# A nanobody at the surface of a Kineococcus glyoxalase-family protein

The target is a glyoxalase/bleomycin resistance protein/dioxygenase from Kineococcus radiotolerans: MTSPSSRGPPTMTMTTTVISVALPVADQDAALAFYTGVLGCELRHDVEVWPGVRMVEVVPPGSRVGLVLLPPDSPLPMAVRLGTSDADAAYERLAGTEGVVLHNEEVLRWDDVPPMFHFSDPDGNHLVYLEEPTTPDDDG

The starting binder is a nanobody, numbered sequentially along its chain: EVQLVESGGGLVQTGDSLRLSCAASGSIFSISTSAWFRQAPGKQRELVARVTSAGITAYADFAKVRFTISRDTAKQTVYLQMSSLRPEDTAVYYCAVFPDLHGYWGQGTQVTVSS

The two are predicted to dock like this:
């Protein structure tokens, strides 16, 4: 019934999660109605994060990954947001990877946000690594 | 911390041009939409122009013909070139960046257009 790994933990160099995916939408109200009414997503956020800048996030039931619904011209990043346990390690690995374009010279650190950096994959898709906050009580 | 410093405002006459500049203390403009907003006395702050990290621009209707947003990422500077200024353009103009869900604002620079 439980299916834990039968081996001891493998030696892993990095873990990566998906936090959210931004999707371009022509009309945020129409998109919200589609995602909640047709796809059964739950509304997580519908907030004006800055004057004239609306962020809509929905979550499919049973998923932790958010879908961020943004106009194509939104000032918020149209990006896939990835979580990491170690932003410095992720940055260094990508800096040594051909075809990756780092958009920051270093991991950005501010008081109010997790450490993060932006990059493009070899096809030019925009991604952000964010260091997930560590909390002592995540597992209960 | 990231800081944004606007300059280039001042008192001008109807029909004049001005170029506003916004300098950043960090490597921000390559990863963030940059925008100019303005706030006239007694009005809400409104978008003037923005440019995404990919270089895609958008303008408010009043700005489409007369104003141009541009940036120089090597200098970490964003510009607003304003031409054919009118008294209704009188406002404090603010530079802003949006690297994720949070925005950072400059202190603002006053533009006053006399008739």
């Amino acid at each position: 019934m439980t299916s834990p790994s039968s081996r001891g933990p493998p030696t892993m160099t990095m873990t990566t999660t998906v936090i959210s995916v931004a999707l371009p939408v022509a009309d945020q109200d129409a998109a919200l109605a589609f995602y909640t009414g047709v796809l059964g997503c739950e509304l997580r956020h519908d907030v004006e994060v800055w004057p004239g800048v609306r962020m809509v996030e929905v979550v499919p039931p049973g998923s932790r990954v958010g879908l961020v619904l943004l106009p194509p011209d939104s000032p918020l990043p149209m990006a896939v947001r990835l979580g990491t346990s170690d932003a410095d390690a992720a940055y260094e690995r990508l800096a040594g990877t051909e075809g990756v374009v780092l958009h920051n010279e270093e991991v950005l650190r501010w008081d109010d946000v997790p450490p993060m950096f932006h990059f493009s994959d070899p096809d030019g898709n925009h991604l952000v690594y964010l260091e997930e906050p560590t909390t002592p009580d995540d597992d209960g | 911390e990231v800081q944004l410093v606007e300059s280039g405002g001042g008192l001008v006459q109807t029909g004049d041009s001005l170029r506003l500049s916004c300098a950043a203390s960090g490597s921000i403009f390559s990863i963030s939409t940059s925008a100019w907003f303005r706030q006239a006395p007694g009005k809400q702050r409104e978008l003037v122009a923005r440019v995404t990290s990919a270089g895609i621009t958008a303008y408010a209707d009043f700005a489409k013909v007369r104003f141009t947003i541009s940036r120089d990422t090597a200098k970490q500077t964003v510009y607003l070139q304003m031409s054919s200024l009118r008294p209704e353009d009188t406002a404090v103009y603010y530079c802003a960046v949006f690297p994720d869900l949070h925005g950072y604002w400059g202190q603002g620079t006053q533009v006053t257009v006399s008739s």

The site combines target strands, bearing Trp50, Met55, Arg81 and His118, with loops bearing Asp73, Pro75, His103 and Trp110. All structures and binding effects here come from computation, and none has been measured. Each trial is compared with the incumbent, the best design so far.

## The CDR loops between target Pro75 and Trp110

Trial 1 makes the CDR3 swap P99V, and predicted binding is essentially unchanged. Binder Pro99 rests on target Trp110 and forms a backbone hydrogen bond to His118. Valine keeps Trp110 and adds Met116 but loses the bond, apparently an even trade.

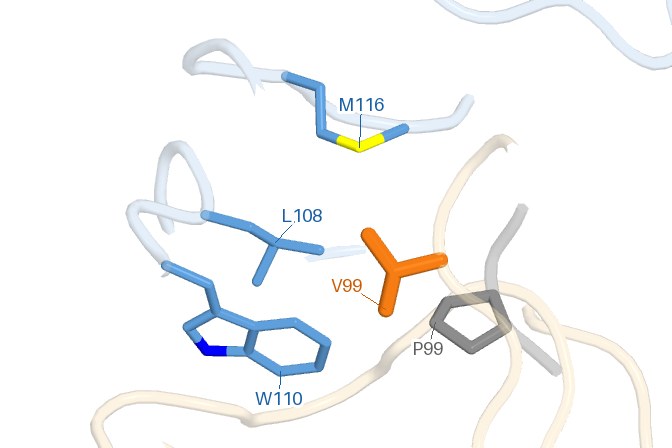
P99V near target Leu108, Trp110 and Met116, with the old side chain gray, the new one orange and target residues blue. Throughout, dashed lines are the polar contacts of just the one model drawn; a bond that most other predictions lack is treated as absent in the text.

Trial 2, T33V in CDR1, leaves predicted binding about level. Binder Thr33 hydrogen-bonds to the backbone of target Pro75. Valine has a similar shape but no hydroxyl, and its added packing on target Trp50 may offset the missing bond.

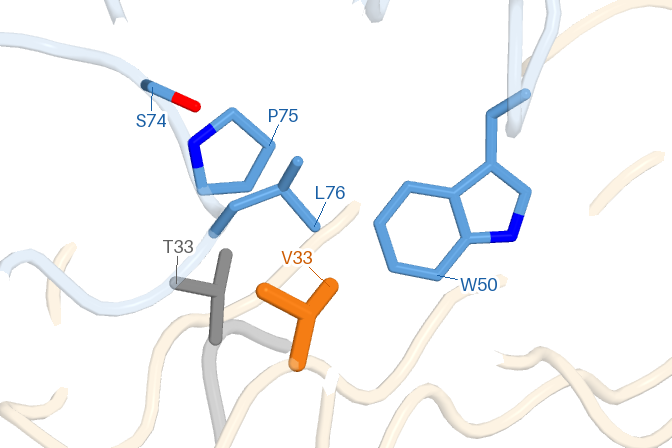
T33V beside target Trp50, Pro75 and Leu76.

Trial 3 combines I31F, P99W, D100G and H102V, reducing predicted binding. No reliable bound arrangement emerges. Larger rings replace binder residues lying against target His103, His118 and Trp110, while glycine removes the salt bridge from binder Asp100 to target Arg81. Either crowding or lost charge pairing could be responsible.

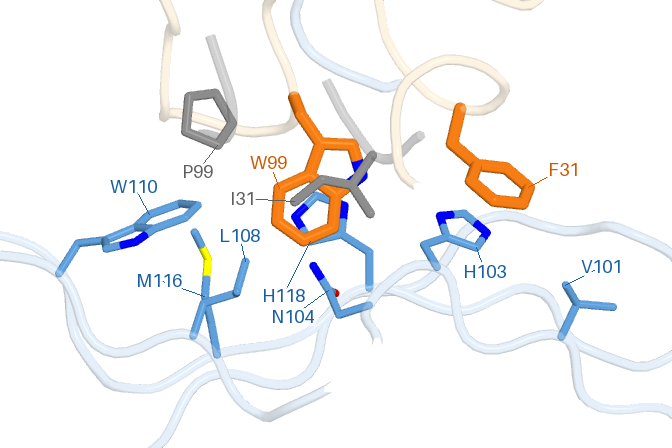
P99W and I31F near target His103, Trp110 and His118.

In trial 4, R50G, T52S, P99R and Y104K together reduce predicted binding, again without a dependable placement. Binder Arg50 can no longer pair with target Asp73, and flexible, charged side chains replace two rings that lie on target Trp110. Their effects cannot be separated.

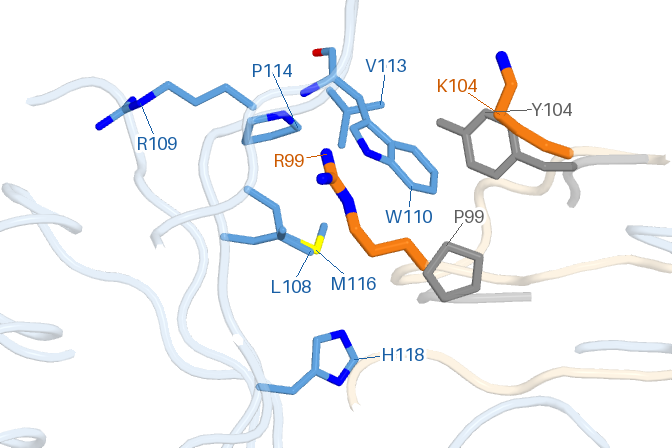
P99R and Y104K around target Trp110, Val113 and Met116.

With I28M in trial 5, predicted binding holds steady. Both isoleucine and methionine lean on target Trp110, suggesting that this CDR1 position accepts more than one nonpolar shape.

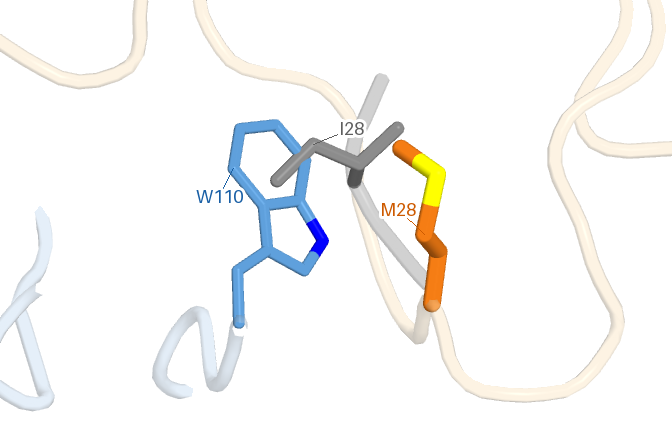
I28M by target Trp110, with the old binder superposed on the new pose.

Trial 6 joins I31F, P99W, D100G and H102P, and predicted binding is reduced. The model finds no convincing complex. Only binder position 102 differs from trial 3, so suspicion falls on the shared swaps, without singling one out.

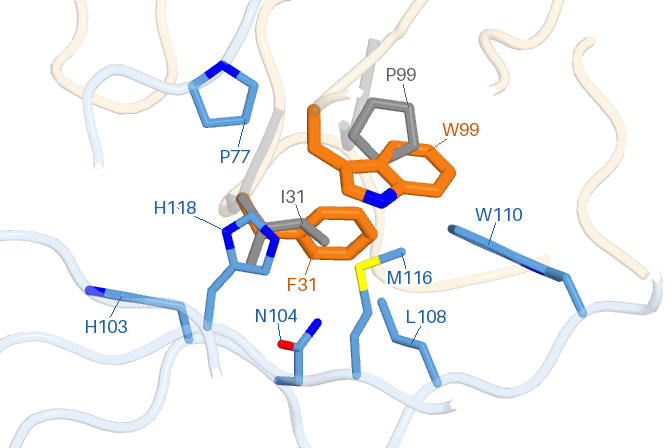
I31F and P99W near target His103, Trp110 and His118, with the variant overlaid on the earlier design's pose.

Trial 7 tests S30D in CDR1, with little change in predicted binding. The serine only grazes target His103 and the aspartate finds no lasting partner, as might be expected at an interface's edge.

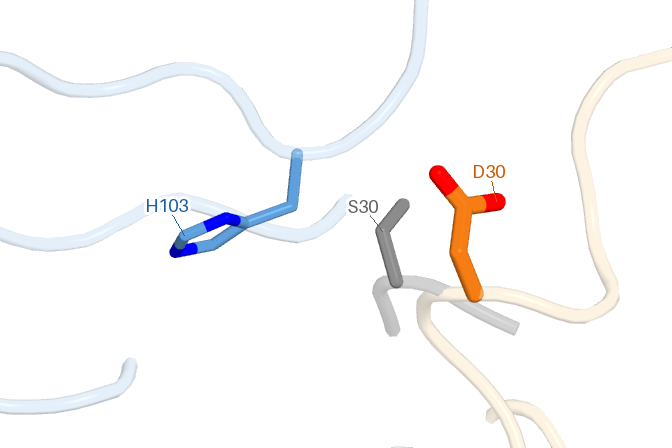
S30D near target His103.

Trial 8 brings together I31V, T33I, F98Y and D100T, and predicted binding is roughly unchanged. The binder shifts, with its Ile33 and Tyr98 both lying against target Trp50 and Leu76. Binder Thr100 trades the salt bridge to target Arg81 for a backbone hydrogen bond, so that charge pair seems dispensable in this combination. The starting design remains the incumbent.

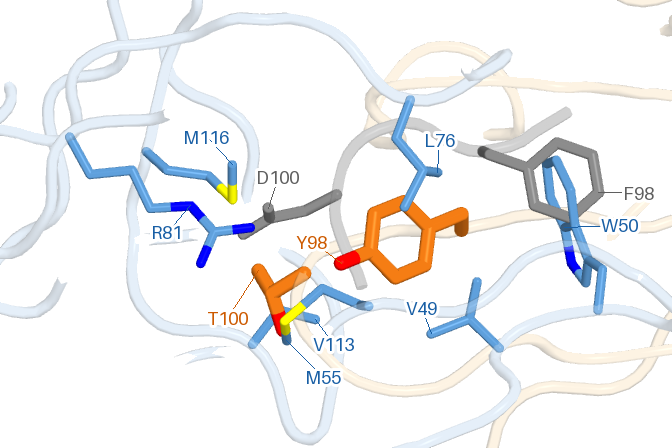
F98Y and D100T among target Val49, Trp50, Leu76 and Arg81.

## CDR2 and the target surface around Trp50

Trial 9 introduces T52I in CDR2, which improves predicted binding. Neither side chain holds a steady target contact, so direct contacts do not explain the gain. The nanobody resettles: its Ile31 leaves target His103 and His118, while its Ser30 and Ser32 reach target Leu108 and His118. This becomes the incumbent.

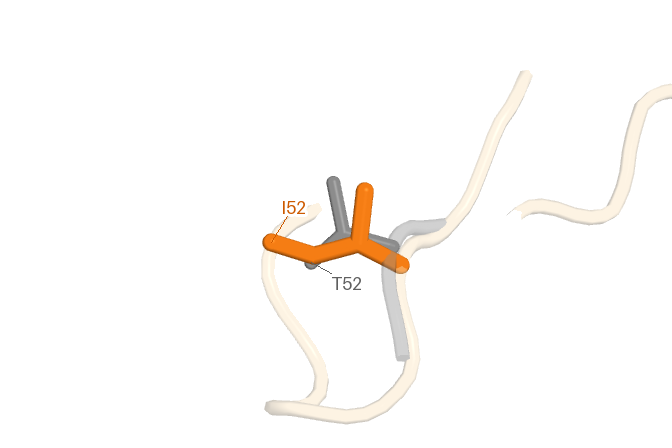
T52I, with the old binder superposed on the new pose and no target residue near enough to draw.

Trial 10 adds T33S, F98I, L101V and H102K, and predicted binding is greatly improved. Binder Ser33 hydrogen-bonds to the backbone of target Pro75, which the threonine had come to merely brush. In CDR3, the smaller Ile98 still covers target Trp50, Pro75 and Leu76, and Val101 keeps Met55, Leu76 and Arg81. Binder Lys102 makes only glancing contact.

As the binder moves, its Ser27 engages target Asn104 and Glu105. Trimmed side chains may let it seat better, though no swap can claim the credit alone. All four are carried forward.

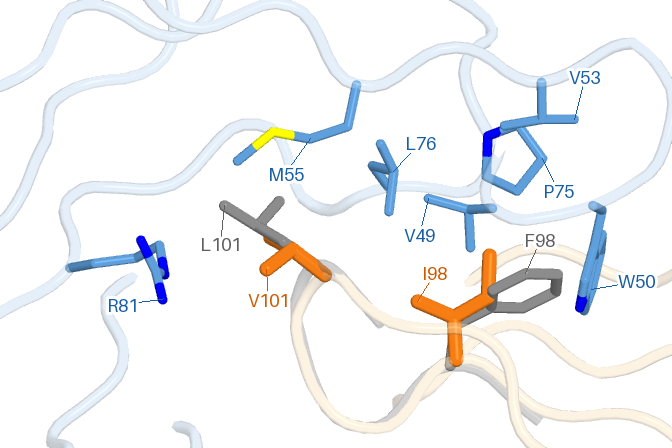
L101V and F98I against target Trp50, Met55, Pro75 and Leu76.

## The target loops bearing Asn104 and Trp110

Trial 11 applies P99M, and predicted binding is sharply reduced. Methionine touches target Leu108 and Trp110 but lacks proline's backbone bond to His118. The binder shifts, and its Ser27 leaves target Asn104 and Glu105. Valine lost the same His118 bond harmlessly, albeit in the starting design, so methionine's greater length is the likelier problem.

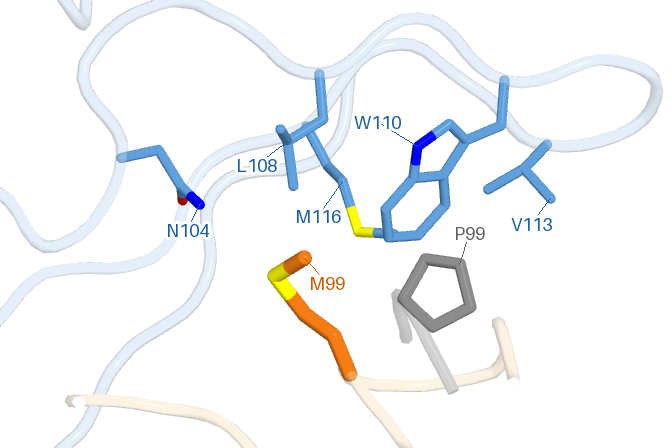
P99M near target Leu108, Trp110 and Met116.

For trial 12, G26D, S27H, I98Y and Y104H leave predicted binding much reduced, with no trustworthy pose. The swaps replace binder Ser27, bonded to target Asn104 and Glu105, and binder Tyr104, which lies on target Trp110 and bonds to the Asp111 backbone. The new aspartate might also repel target Glu106. Tyrosine at binder position 98 was tolerated in trial 8, and the cause remains unresolved.

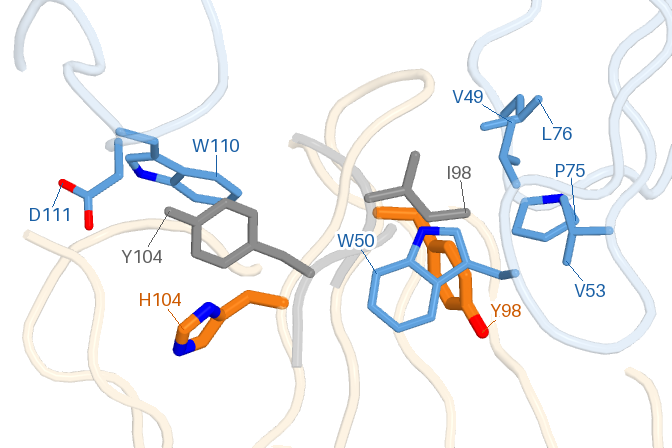
I98Y and Y104H with target Trp50, Pro75, Trp110 and Asp111.

## CDR2 and the target loop from Pro72 to Pro75

Trial 13 makes the swap I52N, improving predicted binding. Binder Ile52 by now rests on target Pro75, whereas asparagine hydrogen-bonds to the backbone of target Pro72 and Ser74. An amide suits the exposed peptide groups of a loop. In the shifted pose, binder Arg50 regains its salt bridge to target Asp73, and binder Ile56 settles on Pro72 and Asp73. These gains appear to outweigh lost contacts elsewhere, and Asn52 joins the incumbent.

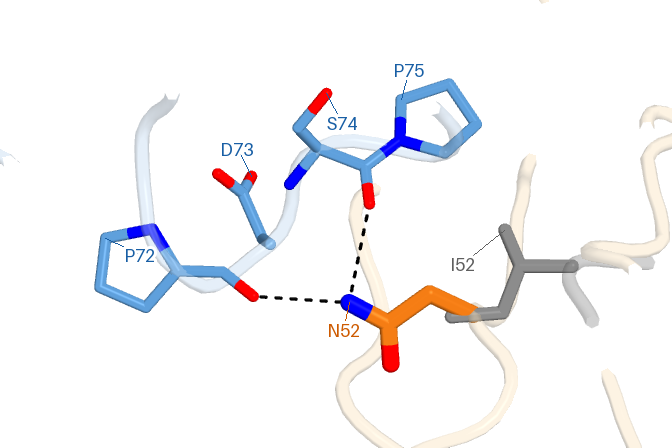
I52N beside target Pro72, Asp73, Ser74 and Pro75.

After N52Y in trial 14, predicted binding is strongly reduced. Tyrosine only skims target Pro75, Leu76 and Pro77. The asparagine's hydrogen bonds disappear, along with binder Arg50's salt bridge and binder Ile56's contact with target Pro72. The large ring probably cannot fit where the amide does.

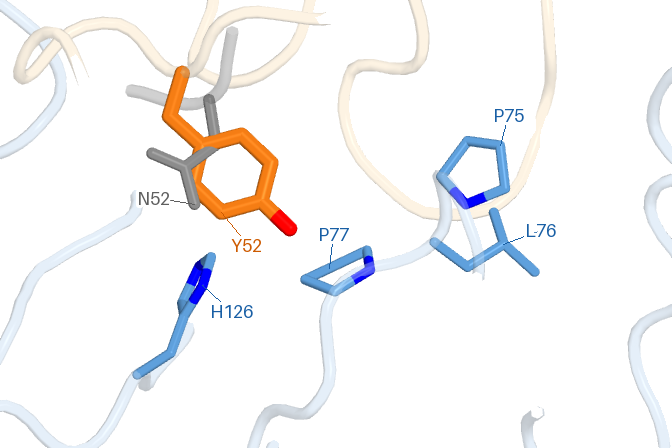
N52Y near target Pro75, Leu76 and Pro77, with the old binder superposed on the new pose.

Trial 15 combines N52T, I98F, V101F and K102V, and predicted binding is heavily reduced. Binder Thr52 has no stable partner, Phe98 keeps target Trp50 but loses Pro75, and Val102 lacks lysine's bond to the target Asp111 backbone. Binder Phe101 reaches target Met55, Val68, Leu76 and Arg81 but gives up a backbone bond to Trp50. Its wider packing does not rescue the combination.

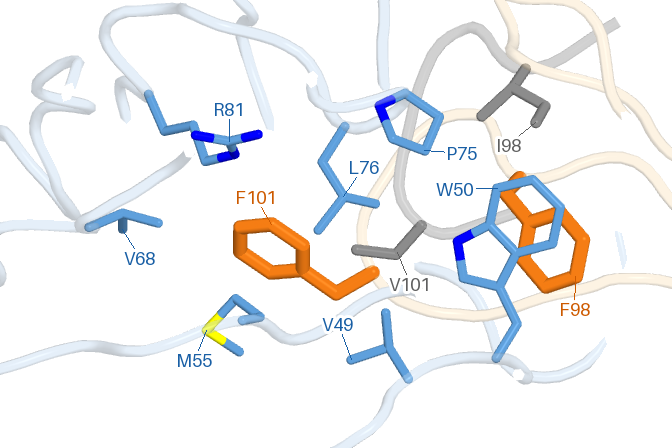
V101F and I98F among target Trp50, Met55, Leu76 and Arg81.

## What the target asks of a binder

The best design comes from trial 13 and carries T33S, T52N, F98I, L101V and H102K. Its interface is modelled with confidence, and its predicted binding is greatly improved over the start.

Its sequence is: EVQLVESGGGLVQTGDSLRLSCAASGSIFSISSSAWFRQAPGKQRELVARVNSAGITAYADFAKVRFTISRDTAKQTVYLQMSSLRPEDTAVYYCAVIPDVKGYWGQGTQVTVSS

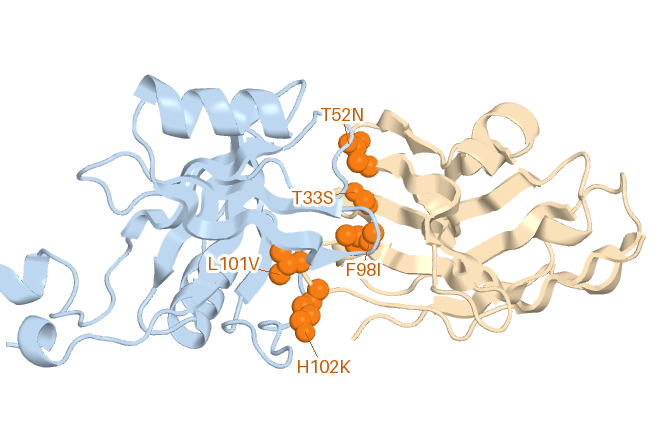
The final complex, with the target pale blue, the binder pale orange and side chains that differ from the start as orange spheres.

Along the target loop from Pro72 to Pro75, the predictions favor compact hydrogen-bonding side chains, above all binder Asn52, accompanied by Ser33. Beside them, binder Arg50 pairs with target Asp73 and binder Ile56 supplies packing.

Around target Val49 and Trp50, they favor modest aliphatic residues at binder positions 98 and 101, although these arrived as part of a group. Target Trp110 is covered by binder Pro99, Lys102 and Tyr104. Binder Asp100 pairs with target Arg81, while binder Ser27 and Ile31 supply hydrogen bonds and nonpolar packing, respectively, around target His103.

The clearest things to avoid, by these predictions, are a bulky ring at binder position 52 and a long side chain at 99. Combinations that put aromatic residues at both 31 and 99 while removing Asp100, or that replace Tyr104, are also disfavored, though the individual causes remain uncertain.